The target was a phage tail assembly protein from Comamonadaceae.

Target sequence: MKLTLLHPIPVGKTEIASLTFREYTTAGDYLAFDRSGGVSQTIALIANLTGTDEEVIKRLHGGDYKRAKSLADKLLDQDEKDAEGPAAEGEDAGTKK

Starting minibinder sequence: SLYDEMQRMWRKLRKKLEAVLDALEKARSSGASSSTIARLEARLRRLLRLMRKFIRLKFRLQDAEDSGDSAAIARAAARFSRFLRWLRRNY

Backbone model:
Amino acid sequence: MKLTLLHPIPVGKTEIASLTFREYTTAGDYLAFDRSGGVSQTIALIANLTGTDEEVIKRLHGGDYKRAKSLADKLLDQDEKDAEGPAAEGEDAGTKK
Amino acid sequence: SLYDEMQRMWRKLRKKLEAVLDALEKARSSGASSSTIARLEARLRRLLRLMRKFIRLKFRLQDAEDSGDSAAIARAAARFSRFLRWLRRNY
């Protein structure tokens, strides 16, 4: 899944203009996600799902951060709908209008 | 507080996840029976399901708080509190 940033983030000589989310979670992701809870946990989740440094994710503008969190929530919903963990997915998860 | 309980329970779930993964690795490398491995795999699947539900309930609580709707906040907090009580009884 791809999120195009409204506010690209400079990194060295280039910029990050989009985030690409994995389509599933792994058990290792859950070991890494919640180091302190709150916003910090959500940043770690987004960083792991996108393969992007946490320091870059911390620099997301507020609107882009909320959109990234929404995509992460949708990913978790897909995993849960399959009920068999990361290897199982439903395609029809609540896409009504 | 609810957030204190959430943090404590999440740490507990992570420790259980580490333990199950370690037990599964050891069982596989030592040639444990297929029934032993299957029980550990079933526990892993259940634990991952609970941890996903935990994160999603946290998202709903955060969204309710962002909305400023006190009724929505109370509902999301109550649902999370019920889940935490269930976890304490079962995990």

All structures and binding effects described here were predicted by computation, and none was measured in an experiment.

The first mutant changed methionine 51 to leucine in the binder's second helix, where the methionine lay against target Tyr30. It was predicted to bind about as well as the starting sequence, which remained the working design. Leucine also met Tyr30, although the binder shifted on the target. Either hydrophobic side chain seemed adequate for this contact.

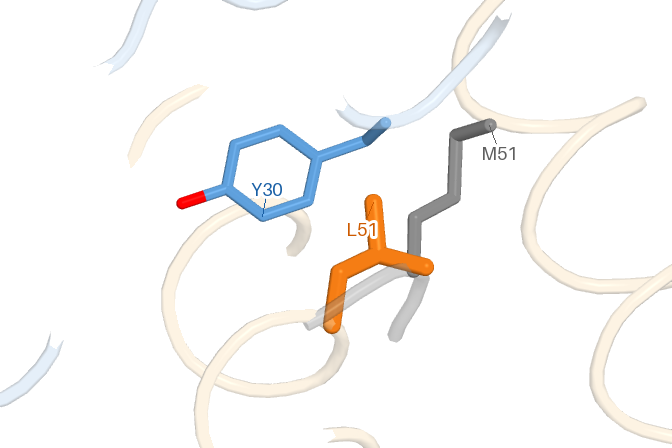
Methionine 51 to leucine beside target Tyr30, with the old side chain in gray, the new one in orange and the target in blue. The close-ups each come from a single predicted structure, whose polar contacts are dashed; only those that persist from model to model count as bonds in the text.

Farther along the same helix, glutamine 62 to tryptophan replaced a residue that hydrogen-bonded to target Lys69. This was predicted to diminish binding greatly. The mutant could not be placed reliably on the target, so its contacts were unknown. The large indole ring may have been hard to accommodate where a slimmer polar side chain had met the lysine.

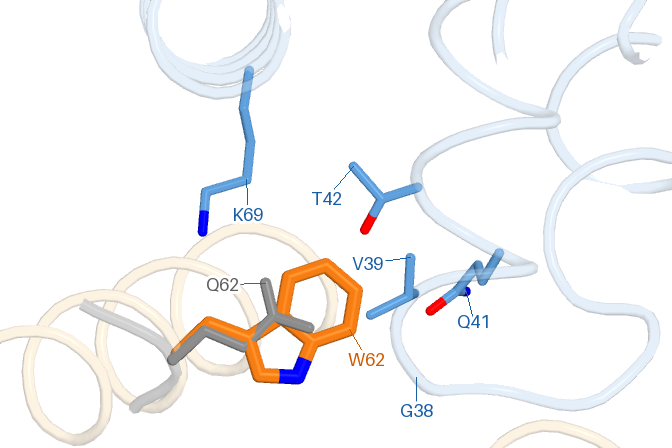
Glutamine 62 to tryptophan, overlaid on the earlier pose, near target Gln41, Thr42 and Lys69.

Isoleucine 55 to arginine was paired with glutamine 62 to arginine. Binder Ile55 sat among target Tyr30, Phe33 and Leu76, while Gln62 bonded to target Lys69. The pair was predicted to bind far worse, and no dependable arrangement of the complex emerged. Placing one positive charge in a hydrophobic patch and another beside a lysine could each have been costly, but their effects were not separated.

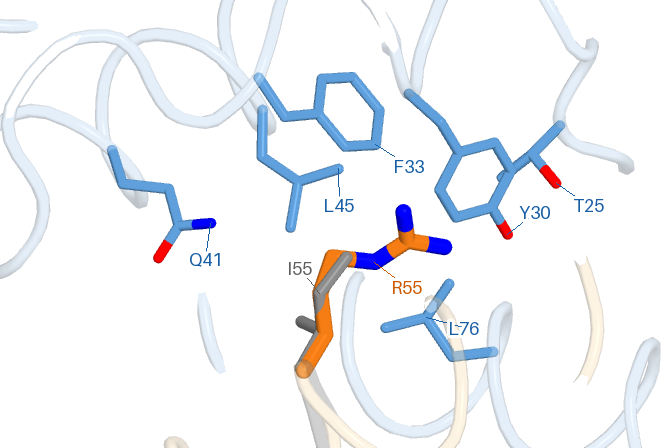
Isoleucine 55 to arginine, overlaid on the earlier pose, among target Tyr30, Phe33, Leu45 and Leu76.

Leucine 48 to tryptophan enlarged a second-helix residue that rested on target Ala27 and Tyr30. The mutant was predicted to bind much worse than the working design. Its position on the target was uncertain, but a plausible explanation was that the space beside those two residues could not take a double ring.

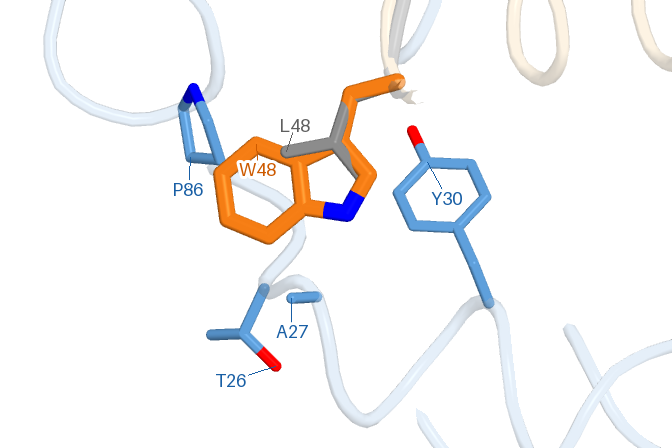
Leucine 48 to tryptophan, overlaid on the earlier pose, near target Thr26, Ala27 and Tyr30.

Isoleucine 55 to methionine altered only the binder side chain lying between target Tyr30, Phe33 and Leu76. The replacement was predicted to diminish binding sharply and left no trustworthy model of the complex. Because methionine is also hydrophobic, the result suggested that this patch needed the compact, branched shape of isoleucine as well as its nonpolar surface.

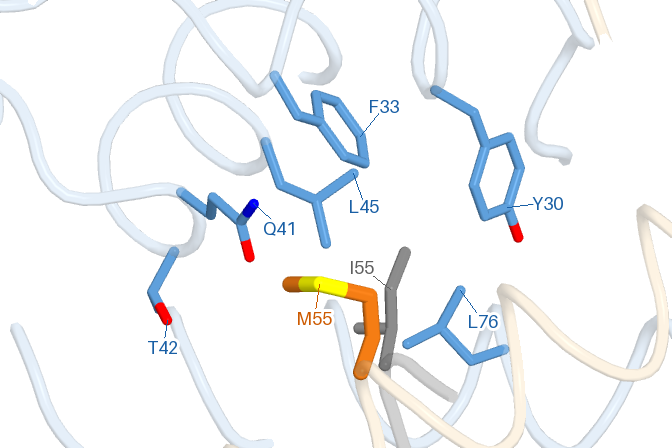
Isoleucine 55 to methionine among target Tyr30, Phe33, Leu45 and Leu76.

The next mutant combined tryptophan 10 to leucine in the first helix with lysine 58 to tyrosine in the second. Trp10 had touched target Phe33 and Asp34, and Lys58 had lain against target Gly38 and hydrogen-bonded to Gln41. Together they were predicted to boost binding greatly, and both entered the working design. Leu10 kept the contact with Phe33, while Tyr58 met Phe33 and Gly38 and hydrogen-bonded to the glycine's backbone. Binder Phe54 also came against Phe33, and binder Arg52 against target Glu80. A closer hydrophobic enclosure of Phe33 was a likely reason, though neither replacement could be credited alone.

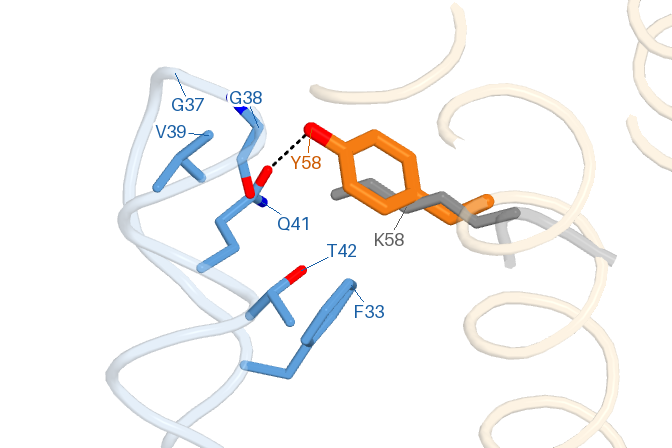
Lysine 58 to tyrosine near target Phe33, Gly38 and Gln41.

Leucine 48 to isoleucine moved the branch point of the binder side chain facing target Ala27 and Tyr30. This mutant was predicted to bind worse than the new working design and was set aside. Isoleucine touched the same two residues, so the contacts did not explain the loss.

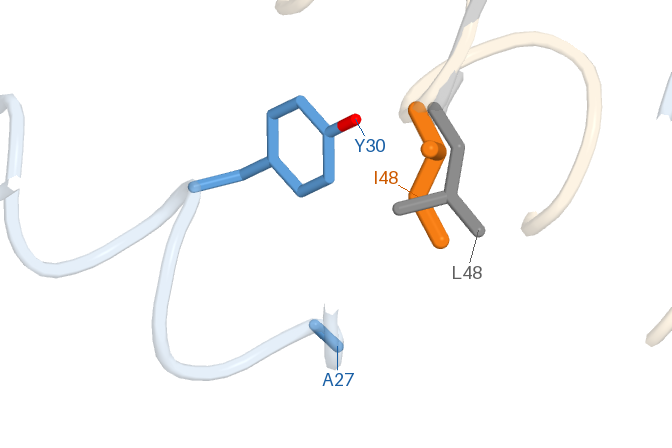
Leucine 48 to isoleucine beside target Ala27 and Tyr30.

Two second-helix replacements followed, arginine 52 to glutamine and arginine 60 to tyrosine. Arg52 had stretched across target Tyr30, Leu76, Asp79 and Glu80, forming a salt bridge with the last, and Arg60 had paired with target Asp73. The combination was predicted to bind far worse. No reliable bound structure was obtained. Removing two positive charges opposite an acidic target helix probably weakened the attraction between the proteins.

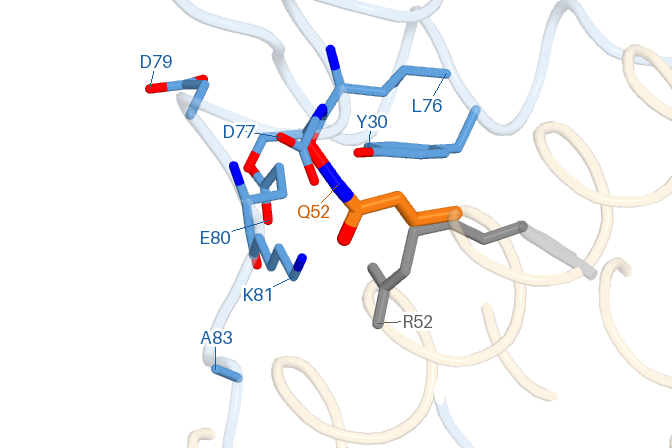
Arginine 52 to glutamine near target Tyr30, Leu76, Asp79 and Glu80.

Arginine 52 to tryptophan, isoleucine 55 to serine and arginine 56 to tyrosine were made together. On the target, Arg52 had formed a salt bridge with Glu80, Ile55 had contacted Tyr30, Phe33, Leu45 and Leu76, and Arg56 had paired with Asp73 and Asp77 while leaning on Leu76. The three were predicted to diminish binding severely, and the binder had no well-defined placement. Losing the charge pairs and putting a small polar group in the hydrophobic patch could both have contributed.

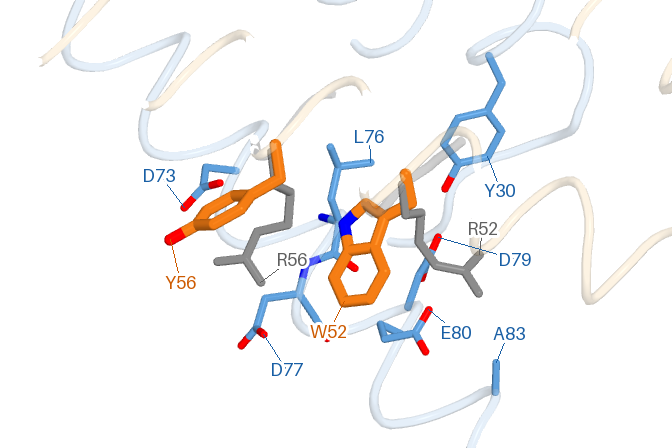
Arginine 52 to tryptophan and arginine 56 to tyrosine, overlaid on the earlier pose, near target Tyr30, Asp73, Leu76, Asp77 and Glu80.

Arginine 49 to phenylalanine changed another second-helix residue that formed a salt bridge with target Glu80. The resulting binder was predicted to bind worse. The ring lay against target Glu80 and Gly94, which offered little hydrophobic surface and apparently did not repay the lost charge pair.

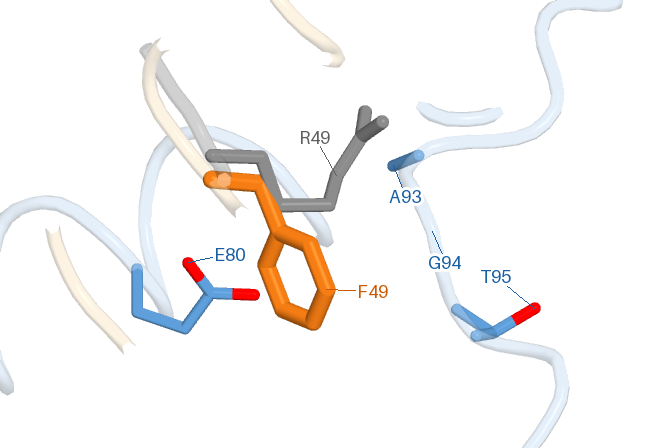
Arginine 49 to phenylalanine near target Glu80, Gly94 and Thr95.

Leucine 48 to isoleucine was then combined with aspartate 66 to glutamate, near the end of the second helix. Leu48 had contacted target Ala27 and Tyr30, whereas binder Asp66 only grazed target Lys66. These replacements were predicted to diminish binding. Ile48 retained Tyr30 but not Ala27, Glu66 remained marginal, and binder Arg14 no longer rested against target Leu31. The looser packing may have mattered, and the outcome resembled that of the isoleucine alone.

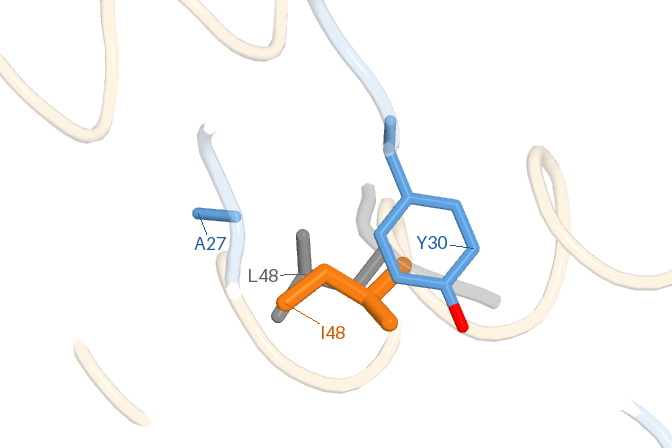
Leucine 48 to isoleucine with target Ala27 and Tyr30.

Another mutant carried arginine 14 to leucine, glutamate 18 to lysine and isoleucine 55 to glutamine. In the first helix, Arg14 had hydrogen-bonded to the backbone of target Leu31 and paired with Asp34, and Glu18 had touched Leu31. Ile55 had occupied the patch around target Tyr30 and Phe33. The mutant was predicted to bind much worse, with no credible docking arrangement. Leucine could not make the arginine's polar bonds, and glutamine probably suited the hydrophobic patch poorly, but the share of each replacement was unknown.

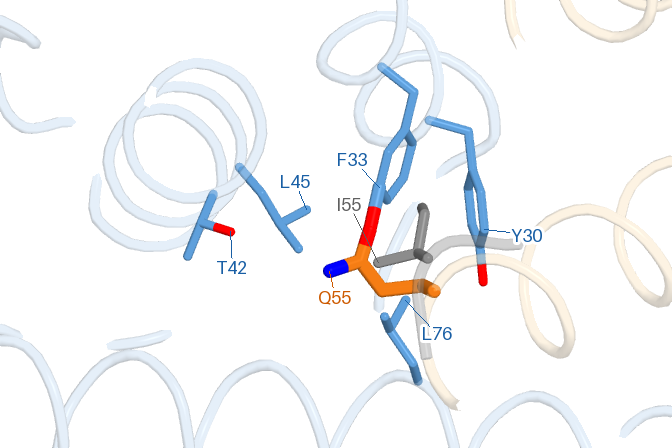
Isoleucine 55 to glutamine among target Tyr30, Phe33, Leu45 and Leu76.

Isoleucine 55 to valine and arginine 56 to threonine shortened two neighboring binder residues. The first had reached target Tyr30, Phe33, Leu45 and Leu76, and the second had formed salt bridges with target Asp73 and Asp77. This was predicted to diminish binding by a large margin. Val55 no longer reached Leu45, and Thr56 lost both salt bridges and merely brushed Leu76. Binder Phe59 gained a contact with Leu76, which seemed too little to offset the combined losses.

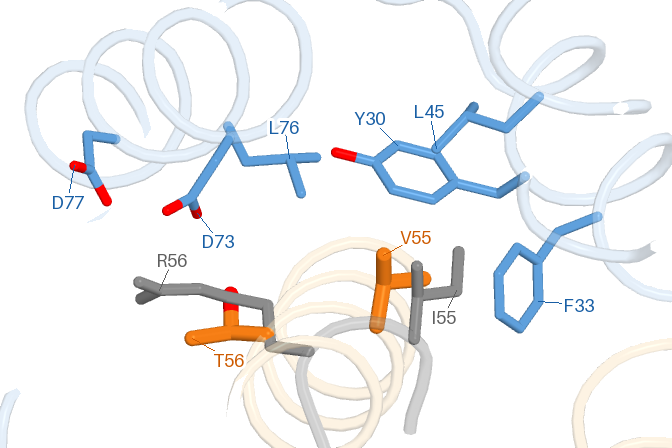
Isoleucine 55 to valine and arginine 56 to threonine near target Tyr30, Phe33, Leu45, Asp73, Leu76 and Asp77.

In the binder's third helix, alanine 71 to arginine changed a position with no consistent target contact. The replacement was predicted to leave binding essentially unchanged and was not kept. The arginine likewise found no lasting partner, presumably because it lay too far from the interface.

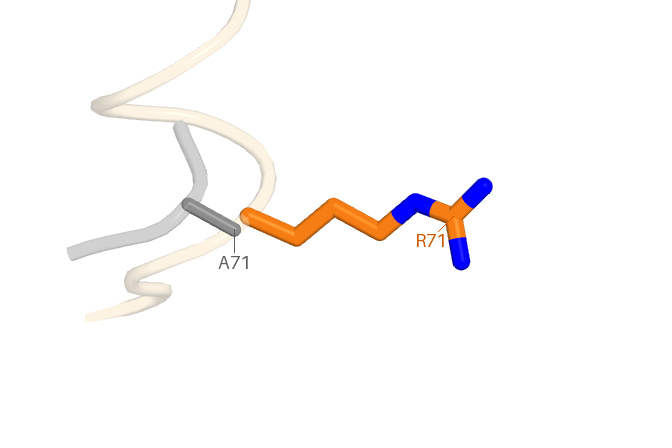
Alanine 71 to arginine, with no target residue near enough to be drawn.

Glutamine 62 to threonine shortened the binder side chain that hydrogen-bonded to target Lys69. The mutant was predicted to bind better and became the working design. Threonine preserved the bond to Lys69, while binder Tyr58 lost its packing and hydrogen bond with target Gly38. A small polar residue may have held the lysine at less cost in side-chain freedom, a reading consistent with the earlier losses in mutants bearing tryptophan or arginine here.

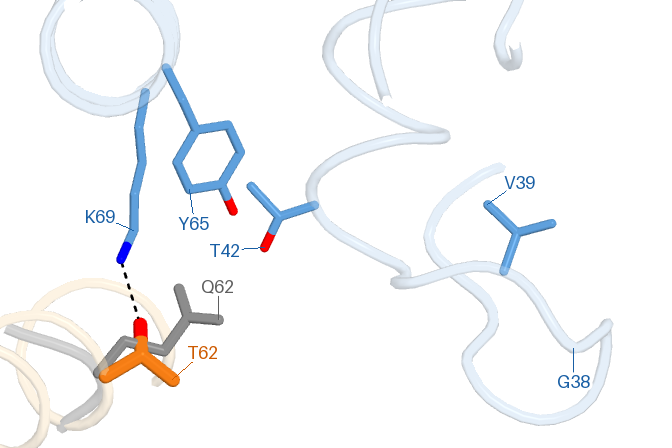
Glutamine 62 to threonine near target Gly38, Thr42, Tyr65 and Lys69.

Arginine 52 to glutamate came with tyrosine 58 to phenylalanine. Arg52 had lain across target Tyr30, Leu76 and Asp79 and paired with Glu80, and Tyr58 now touched only target Phe33. The two were predicted to diminish binding greatly. The binder shifted, and Glu52 hydrogen-bonded to Tyr30 but brought its negative charge close to Asp79. Phe58 met target Phe33 and Gly38, and new contacts elsewhere included a salt bridge from binder Arg56 to Glu80. Charge reversal was the likelier cause of the loss, although it was not tested alone.

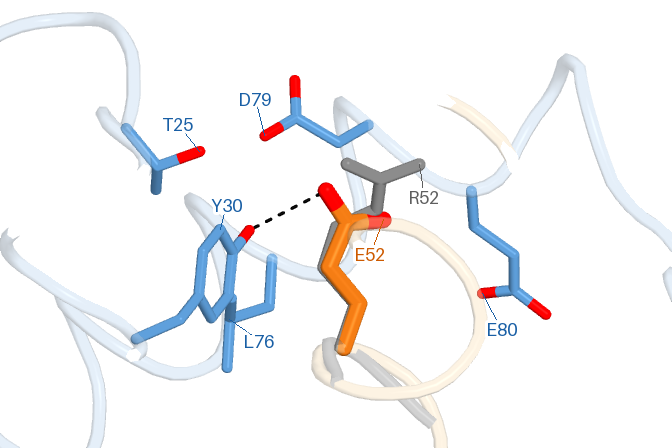
Arginine 52 to glutamate, with the old binder overlaid on the new pose, near target Tyr30, Leu76, Asp79 and Glu80.

Leucine 10 to phenylalanine, isoleucine 55 to phenylalanine and aspartate 63 to tryptophan introduced three aromatic side chains. Leu10 had touched target Phe33, Ile55 the hydrophobic patch that included it, and Asp63 had formed a salt bridge with target Lys69. This mutant was predicted to bind far worse, and its bound geometry remained unresolved. Crowding around Phe33 and loss of the charge pair were both possible causes.

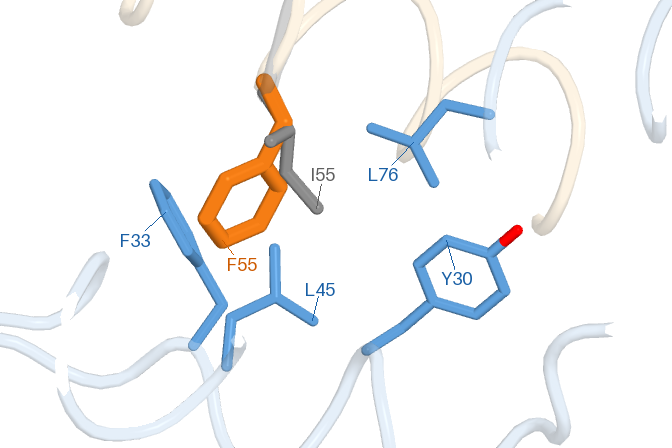
Isoleucine 55 to phenylalanine, overlaid on the earlier pose, among target Tyr30, Phe33, Leu45 and Leu76.

Arginine 11 to glutamine, glutamate 18 to serine and leucine 48 to isoleucine were introduced together. Arg11 had no regular partner on the target, Glu18 had rested on target Leu31, and Leu48 on target Ala27 and Tyr30. The set was predicted to boost binding, and all three were kept. Gln11 made a new hydrogen bond to target Asp34, Ser18 scarcely reached Leu31, and Ile48 held both of the leucine's contacts. Target Glu80 traded its salt bridge with binder Arg52 for one with Arg56 and lost its packing against Arg49. Since Ile48 alone had been unfavorable in an earlier working design, the gain plausibly came from the first-helix replacements or from the combination.

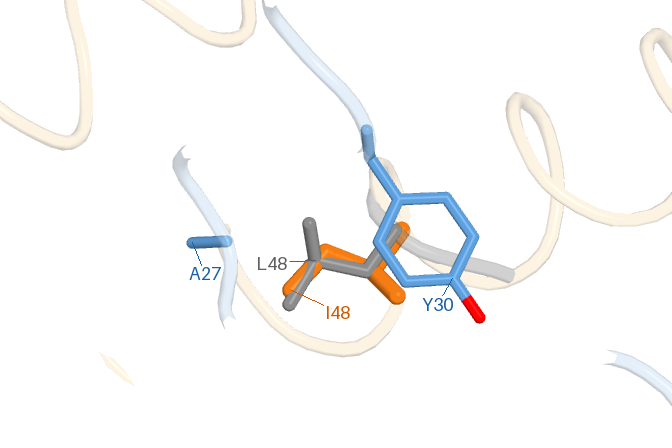
Leucine 48 to isoleucine, with the old binder overlaid on the new pose, beside target Ala27 and Tyr30.

That mutant was the best design overall and was predicted to bind far better than the starting sequence, with a confidently modelled interface. It carried tryptophan 10 to leucine, arginine 11 to glutamine, glutamate 18 to serine, leucine 48 to isoleucine, lysine 58 to tyrosine and glutamine 62 to threonine.

Final sequence: SLYDEMQRMLQKLRKKLSAVLDALEKARSSGASSSTIARLEARLRRLIRLMRKFIRLYFRLTDAEDSGDSAAIARAAARFSRFLRWLRRNY

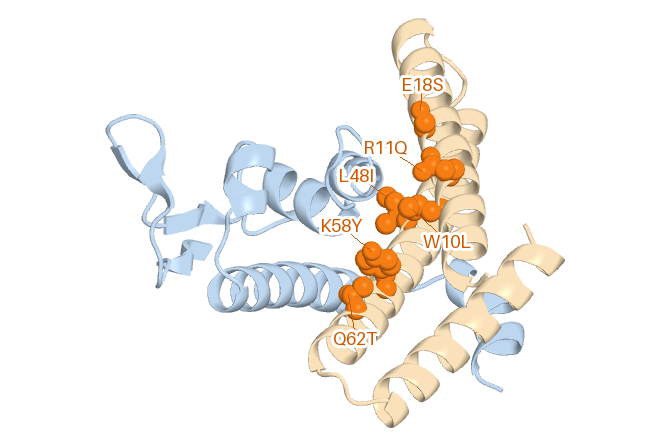
The whole final complex, with the target in pale blue, the binder in pale orange and the side chains that differ from the start as orange spheres.

Taken together, the predictions favored a closely fitted hydrophobic center, with binder Ile55 against target Tyr30, Phe33 and Leu76. Every mutant that replaced this isoleucine was predicted to bind far worse, although only methionine was tested alone. Binder Leu10, Phe54 and Tyr58 surrounded target Phe33, and binder Phe59, which was never varied, extended the packing toward target Thr42 and Ala72. Binder position 48 suited a medium aliphatic side chain, with the choice of leucine or isoleucine possibly depending on context, and position 51 accepted methionine or leucine.

Around that center, the predictions favored complementary charges and hydrogen bonds. Binder arginines at 49, 52, 56 and 60 faced the acidic target helix bearing Asp73, Asp77, Asp79 and Glu80. A small polar residue at binder position 62 and an aspartate at 63 engaged target Lys69, while binder Gln11 and Arg14 held target Asp34, with the arginine also bonding to the backbone of target Leu31. The models argued against tryptophan at binder position 48 or 62, against changing the size, shape or polarity of Ile55, and, mostly on the evidence of combined replacements, against neutralizing or reversing the positive charges opposite the acidic helix.